User: My target is a bacterial UPF0033 domain-containing protein, possibly just one domain of it, and my binder is a nanobody.

Target: MSEATVKEVLDITGDTCPITFVKTKIKLEQLEPGEVLEVILRGGEPLQNVPRSVKSEGHQVLKLEQLGDGRYKLLIRRGAD

Starting nanobody: EVQLVESGGGVVQPGGSLRLSCAASGFTHDAVLSYWYRQAAGIERELIASIDTLGETYYVDSVKGRFTISRDNSENTMYLQMNSLRAEDTGLYYCAKLLFIYDPEYGDYDVYDYWGQGTLVTVSS

What is the site like?

Reply: It spans a helical stretch carrying target Q48, P51, R52 and K55, strands carrying V61, L64, Q66 and Y72, and glycine-rich loops. Numbering is sequential along each chain, with no antibody scheme. Every structure and binding effect discussed here is computed rather than measured.

User: The first step is D52S+V111L. Binder D52 hydrogen-bonds to target Q66, and V111 rests on target P51, R52 and V61. Should this bind worse than the start?

Reply: Yes, it is predicted to, so the start remains the working design. Serine keeps the hydrogen bond but loses packing, while leucine trades target V61 for K55. Either could spoil the fit.

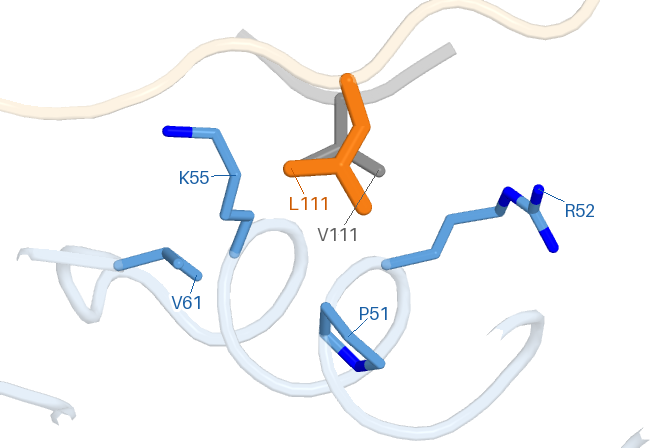
Binder V111L beside target P51, R52, K55 and V61, with the old side chain gray, the new one orange and target residues blue. The close-ups each come from a single predicted structure, whose polar contacts are dashed; the text follows the consensus of the predictions, so the two can differ.

User: Binder F100, in CDR3, covers target P51, V61, L64 and L74. What is the net effect of F100W?

Reply: A predicted loss in binding. Tryptophan touches the same residues, but binder L33 leaves target L47, so the larger ring may crowd this hydrophobic patch.

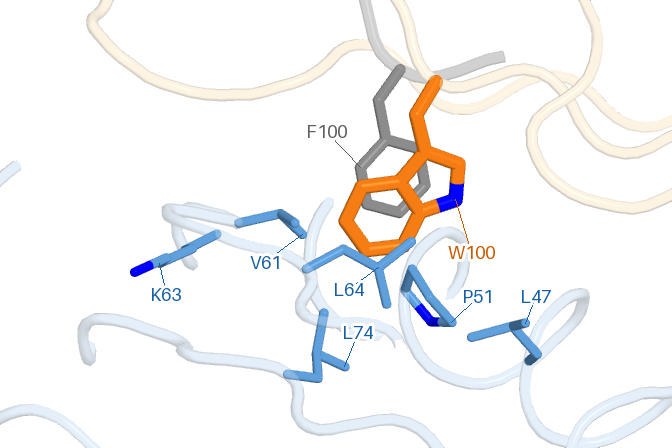
F100W beside target L47, P51, V61, K63, L64 and L74.

User: Binder D103 has no lasting contact, and V111 sits on target P51, R52 and V61. D103N+V111I: good idea or bad?

Reply: Good idea: predicted affinity rises, and this becomes the working design. Isoleucine meets target P51, K55 and V61, N103 stays unengaged, and binder T53 gains a hydrogen bond to target Q66. Fuller packing may help, but neither mutation can take sole credit.

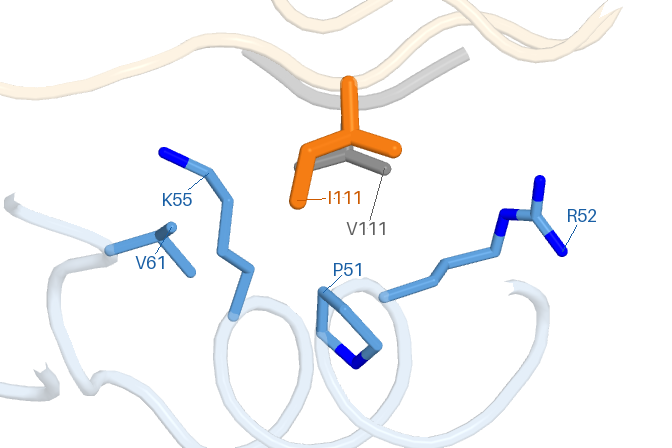
V111I beside target P51, R52, K55 and V61.

User: Binder F100 now touches target P51, V61 and L64. Is F100M worth synthesizing for tighter binding?

Reply: Probably not; modelled binding looks unchanged, so F100 stays. Methionine still reaches target P51 and L64, suggesting that a flexible hydrophobic chain can stand in for the ring here.

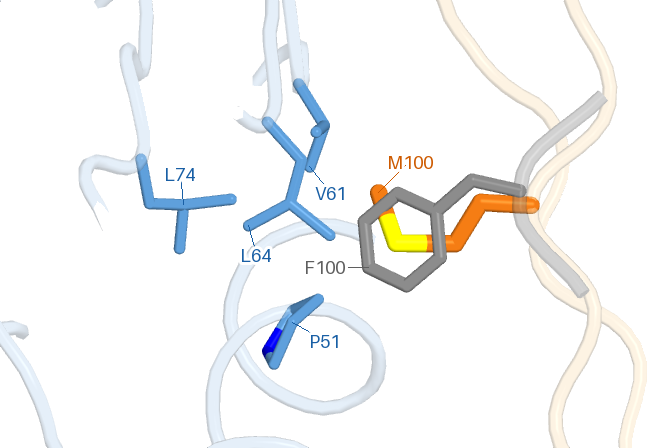
F100M beside target P51, V61, L64 and L74.

User: Binder Y109 hydrogen-bonds through its backbone to target K55 and V61, and lies against V61, L62 and K63. Should Y109W bind worse?

Reply: Yes, it is expected to trail the working design. The backbone bonds survive, and tryptophan adds a hydrogen bond to target L62's backbone but loses K63. Its bulk may sit poorly along this strand.

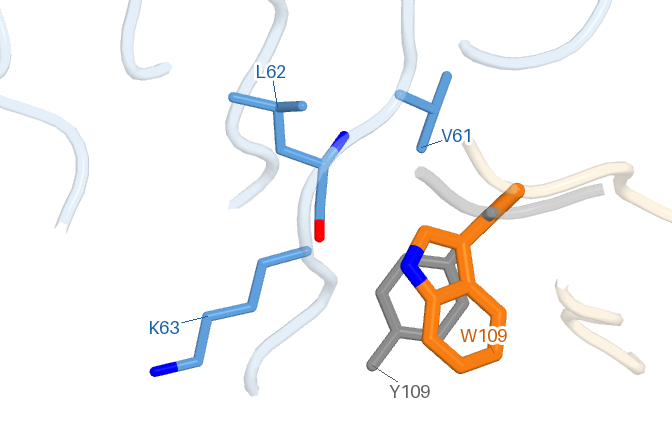
Y109W beside target V61, L62 and K63.

User: What is the net effect of Y109F, which removes the hydroxyl from that same strand-facing tyrosine?

Reply: None is predicted, so Y109 stays. Phenylalanine preserves the backbone bonds and the packing, which suggests the hydroxyl contributes little.

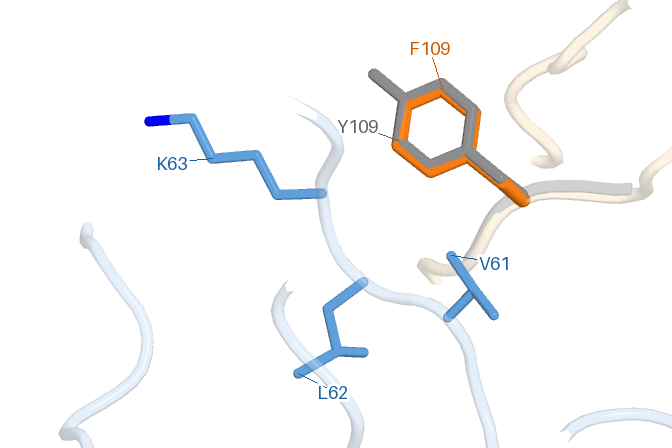
Y109F beside target V61, L62 and K63.

User: Is E56D+L99E+N103D+I111V a good or bad idea? Binder E56 grazes the target's G68–G70 loop, L99 and N103 lack stable contacts, and I111 meets target P51, K55 and V61.

Reply: Neither, really. Computed binding holds steady, and nothing carries forward. Valine loses target V61, D56 still only grazes the loop, and the other two stay unengaged, perhaps explaining why little changes.

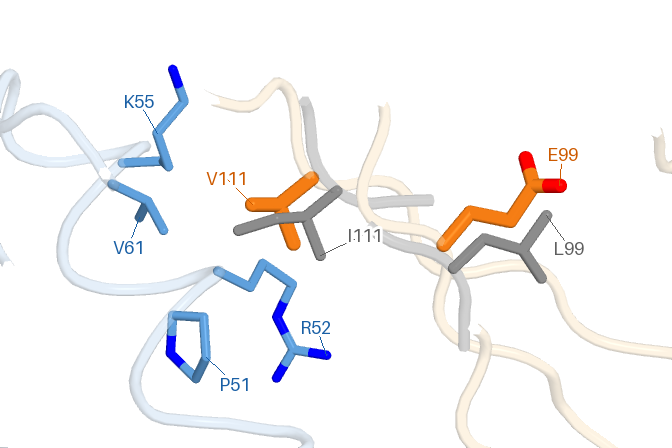
I111V and L99E, with target P51, R52, K55 and V61.

User: Binder L33, in CDR1, currently touches target G44. Is L33M worth making?

Reply: Yes, likely worth it: predicted binding improves, and M33 joins the working design. It reaches target G43, L47 and Y72, while binder Y35 moves its hydrogen bond from target Q48 to the backbone of G44. The longer, unbranched chain probably fits where leucine cannot.

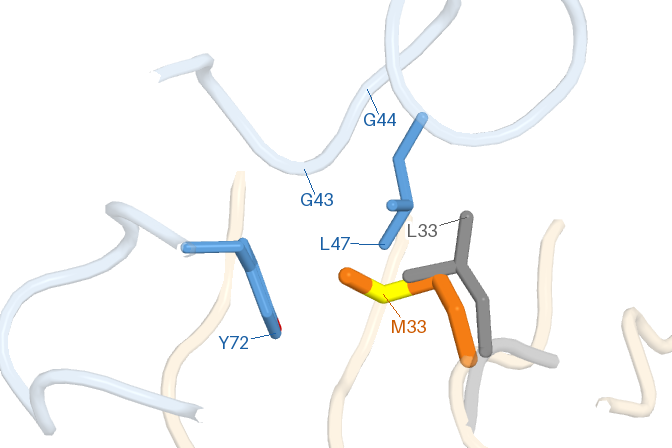
L33M beside target G43, G44, L47 and Y72.

User: Binder E56, in CDR2, now leans on target G68 and D69. Should E56N bind worse?

Reply: No, the prediction is about the same, so E56 stays. Asparagine shifts to target G70. Removing a negative charge near target D69 apparently matters little by itself.

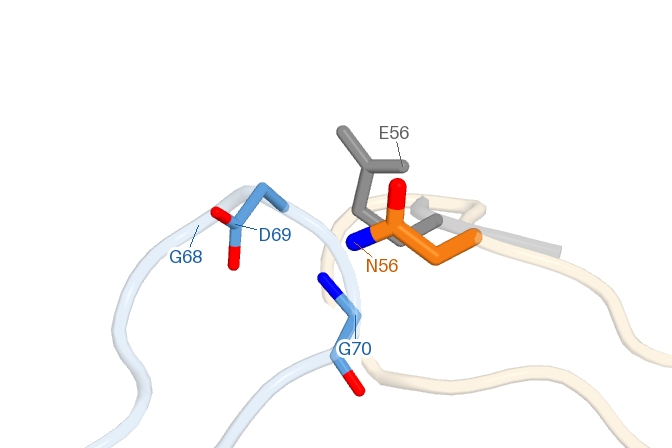
E56N beside target G68, D69 and G70.

User: Binder F100 covers target P51, V61, L64 and L74, while D108 forms a salt bridge with target K55 and touches Q60. What does F100M+D108N do overall?

Reply: It brings a large predicted loss. Methionine holds only target L64, and the uncharged asparagine keeps Q60 but loses the bridge. Since F100M alone is tolerated in an earlier design, the missing charge is a plausible cause, though the two mutations may compound each other.

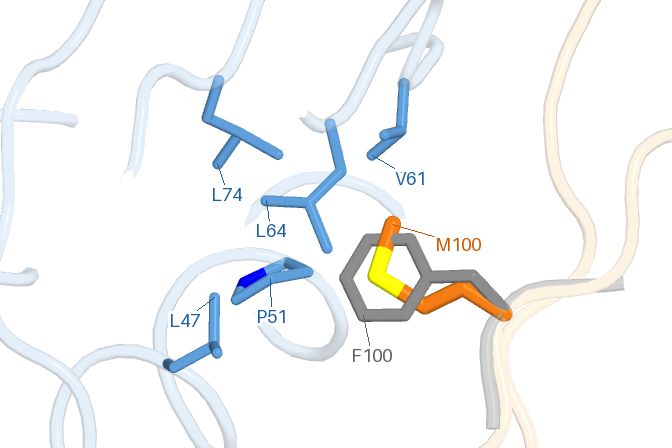
F100M beside target L47, P51, V61, L64 and L74.

User: Binder L54 touches target Q66, and Y109 lies along target V61 to K63. L54I+Y109W: good or bad?

Reply: Bad; modelled binding drops. Isoleucine moves to target G68, tryptophan again exchanges target K63 for a bond to L62, and binder D52 loses a hydrogen bond to target Y72. This fits the result for Y109W alone, leaving L54I's share unclear.

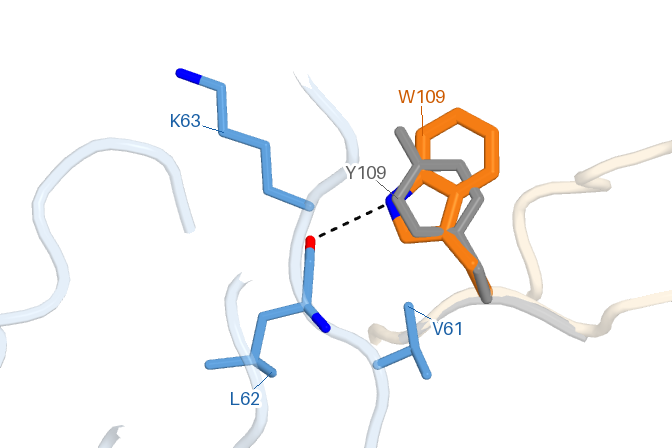
Y109W beside target V61, L62 and K63.

User: Is F100L+Y109T+D110W+D113Y worth synthesizing? Binder F100 and Y109 cover the hydrophobic patch and strand, while D110 and D113 form salt bridges with target K55 and R52, respectively.

Reply: No, it is predicted to bind far worse. The nanobody cannot be placed reliably, so its new contacts are unknown. Losing two rings and two charges from these positions probably removes too much of CDR3's support.

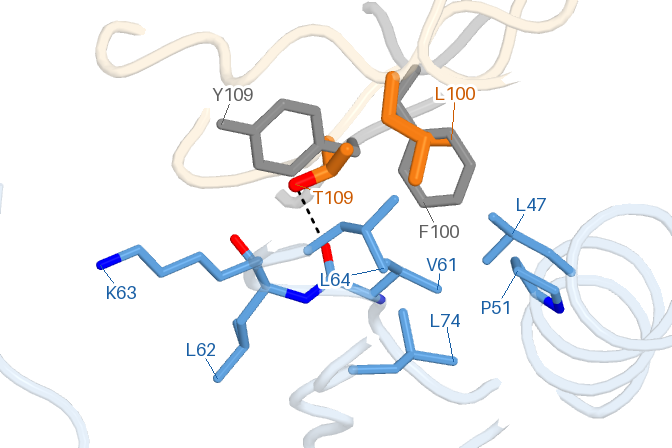
Y109T and F100L, with target L47, P51, V61, L62, K63, L64 and L74.

User: Binder I111 now contacts target P51, R52 and K55. Should I111V alone bind worse?

Reply: No, it is expected to match the working design, which keeps I111. Valine retains target P51 and K55, so the extra methyl group seems dispensable here and may not explain the gain from D103N+V111I.

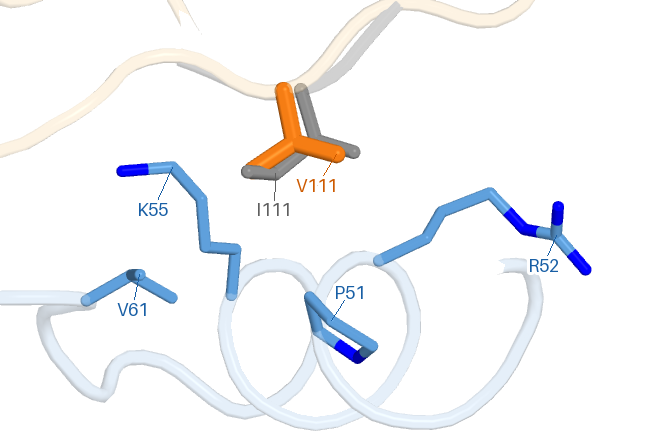
I111V beside target P51, R52, K55 and V61.

User: What is the net effect of H29Y+L99A+I101V+E105Y? None of these binder residues consistently touches the target.

Reply: A net loss in computed binding. The replacements make no lasting contacts either, so the contacts do not explain it.

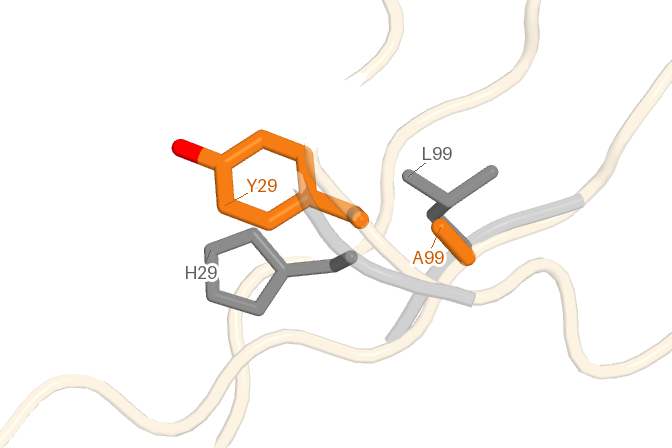
H29Y and L99A, with no target residue near enough to draw.

User: Binder Y35 hydrogen-bonds to target G44's backbone and presses against Q48, while I111 meets target P51, R52 and K55. Is Y35I+I111N a good or bad move?

Reply: Bad; predicted binding falls sharply. I35 only brushes target Q48, and N111 hardly reaches target K55. Isoleucine cannot supply tyrosine's hydrogen bond, and polar asparagine probably suits the proline surface poorly, but their effects cannot be separated.

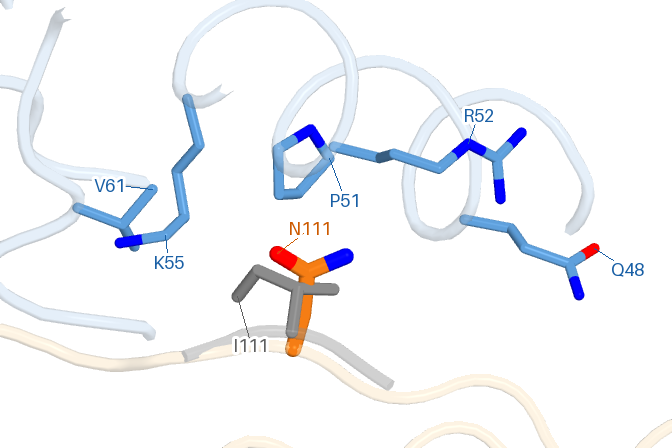
I111N beside target Q48, P51, R52, K55 and V61.

User: Binder D52 now touches and hydrogen-bonds to target Y72. Is D52I worth making?

Reply: No, weaker binding is expected. Isoleucine touches target Y72 without the hydrogen bond, binder M33 shifts off target G43 and Y72, and binder Y35 loses its bond to target G44. Aspartate may help hold this group of contacts in place.

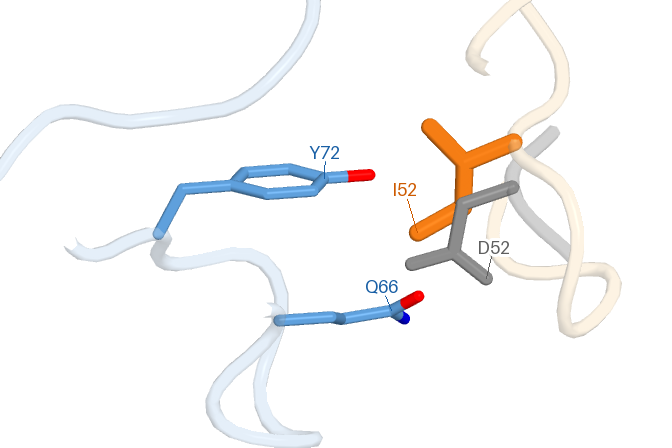
D52I beside target Q66 and Y72.

User: Should A31P+G55D+E56N+L99V bind worse? Of these binder residues, only E56 keeps steady contact, with target G68 and D69.

Reply: No, it is predicted to bind better, and all four enter the working design. N56 hydrogen-bonds to target G68's backbone and touches G70, while the others make no stable contact. E56N alone looks neutral, so its companions may help by shaping the loops, perhaps through proline's rigidity or the removal of a flexible glycine.

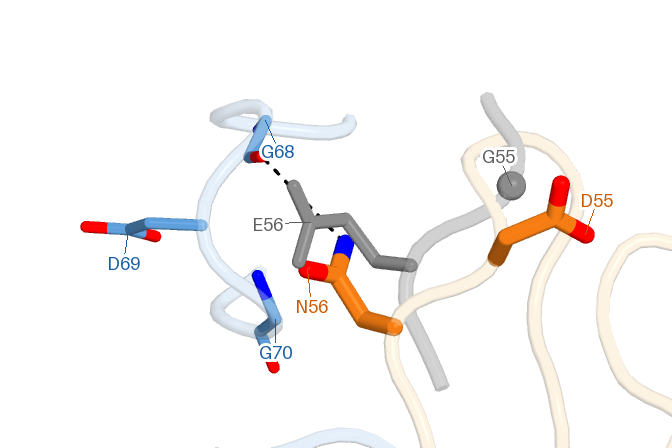
E56N and G55D, with target G68, D69 and G70.

User: What is the overall effect of N56Y+L98N+D110W+I111V? Binder N56 bonds to target G68, L98 rests on target L47 and Q48, D110 pairs with target K55, and I111 touches target P51, K55 and V61.

Reply: A predicted loss. Tyrosine lies against target D69 and G70 without the hydrogen bond, N98 and W110 only skim the old partners, and valine loses target V61. The missing salt bridge and looser packing are plausible causes, though neither is isolated.

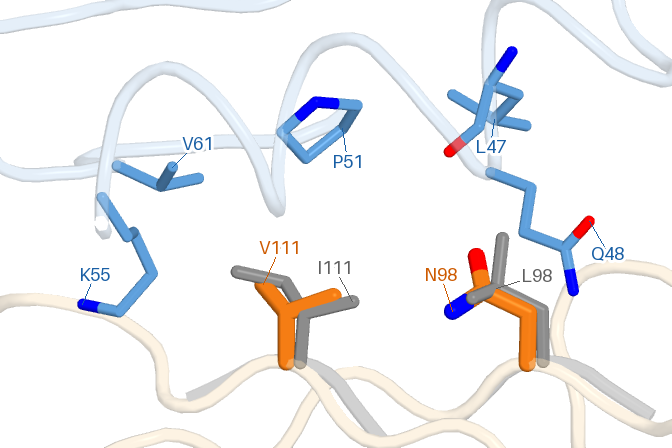
I111V and L98N, with target L47, Q48, P51, K55 and V61.

User: Binder Y35 still bonds to target G44 and leans on Q48. Y35H: good idea or bad?

Reply: Neither; modelled binding holds steady, so Y35 stays. Histidine touches and hydrogen-bonds to target Q48, while binder Y37 lets go of it. The gains and losses may cancel.

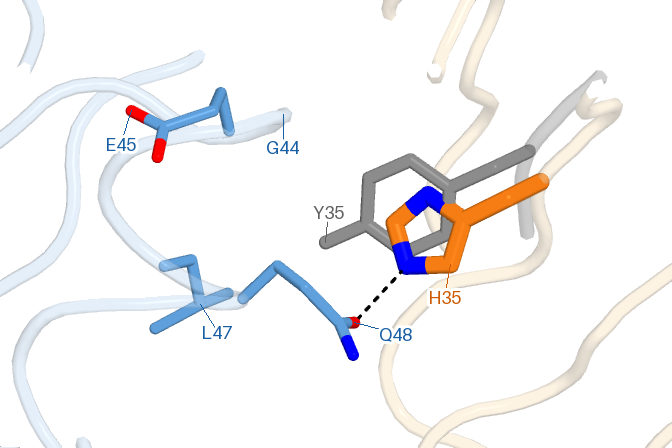
Y35H beside target G44, E45, L47 and Q48.

User: Which design comes out best overall?

Reply: The one carrying A31P+L33M+G55D+E56N+L99V+D103N+V111I. It is predicted to bind far better than the start, with a confidently modelled interface.

Final nanobody: EVQLVESGGGVVQPGGSLRLSCAASGFTHDPVMSYWYRQAAGIERELIASIDTLDNTYYVDSVKGRFTISRDNSENTMYLQMNSLRAEDTGLYYCAKLVFIYNPEYGDYDIYDYWGQGTLVTVSS

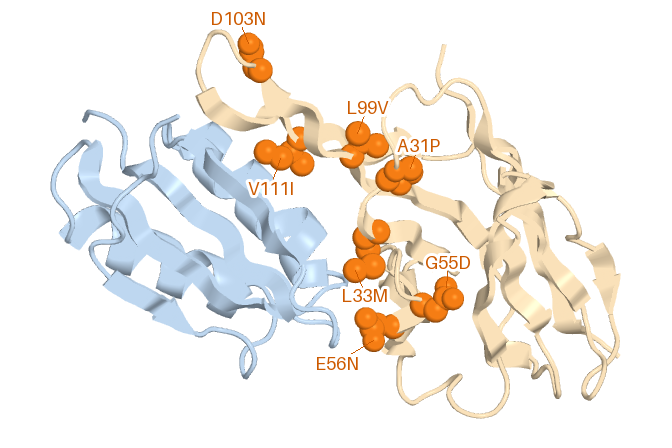
The final complex, with the target pale blue, the binder pale orange and side chains that differ from the start as orange spheres.

User: What does this target want from a binder?

Reply: The predictions favor a CDR3 combining negative charge with moderately sized hydrophobic groups. Binder D108 and D110 pair with target K55, and binder D113 with target R52. For packing, the binder does well with leucine at 98, phenylalanine at 100 (methionine is tolerated alone), isoleucine or valine at 111, and tyrosine or phenylalanine at 109, whose backbone pairs with the target strand.

Elsewhere on the binder, they favor methionine at 33, a hydrogen-bonding ring at 35 and aspartate at 52, with N56 paying off only alongside other loop mutations. They argue against tryptophan at 100 or 109 and isoleucine at 52. Less certainly, since those mutations come in groups, they also argue against removing the salt-bridging aspartates or putting asparagine at 98 or 111.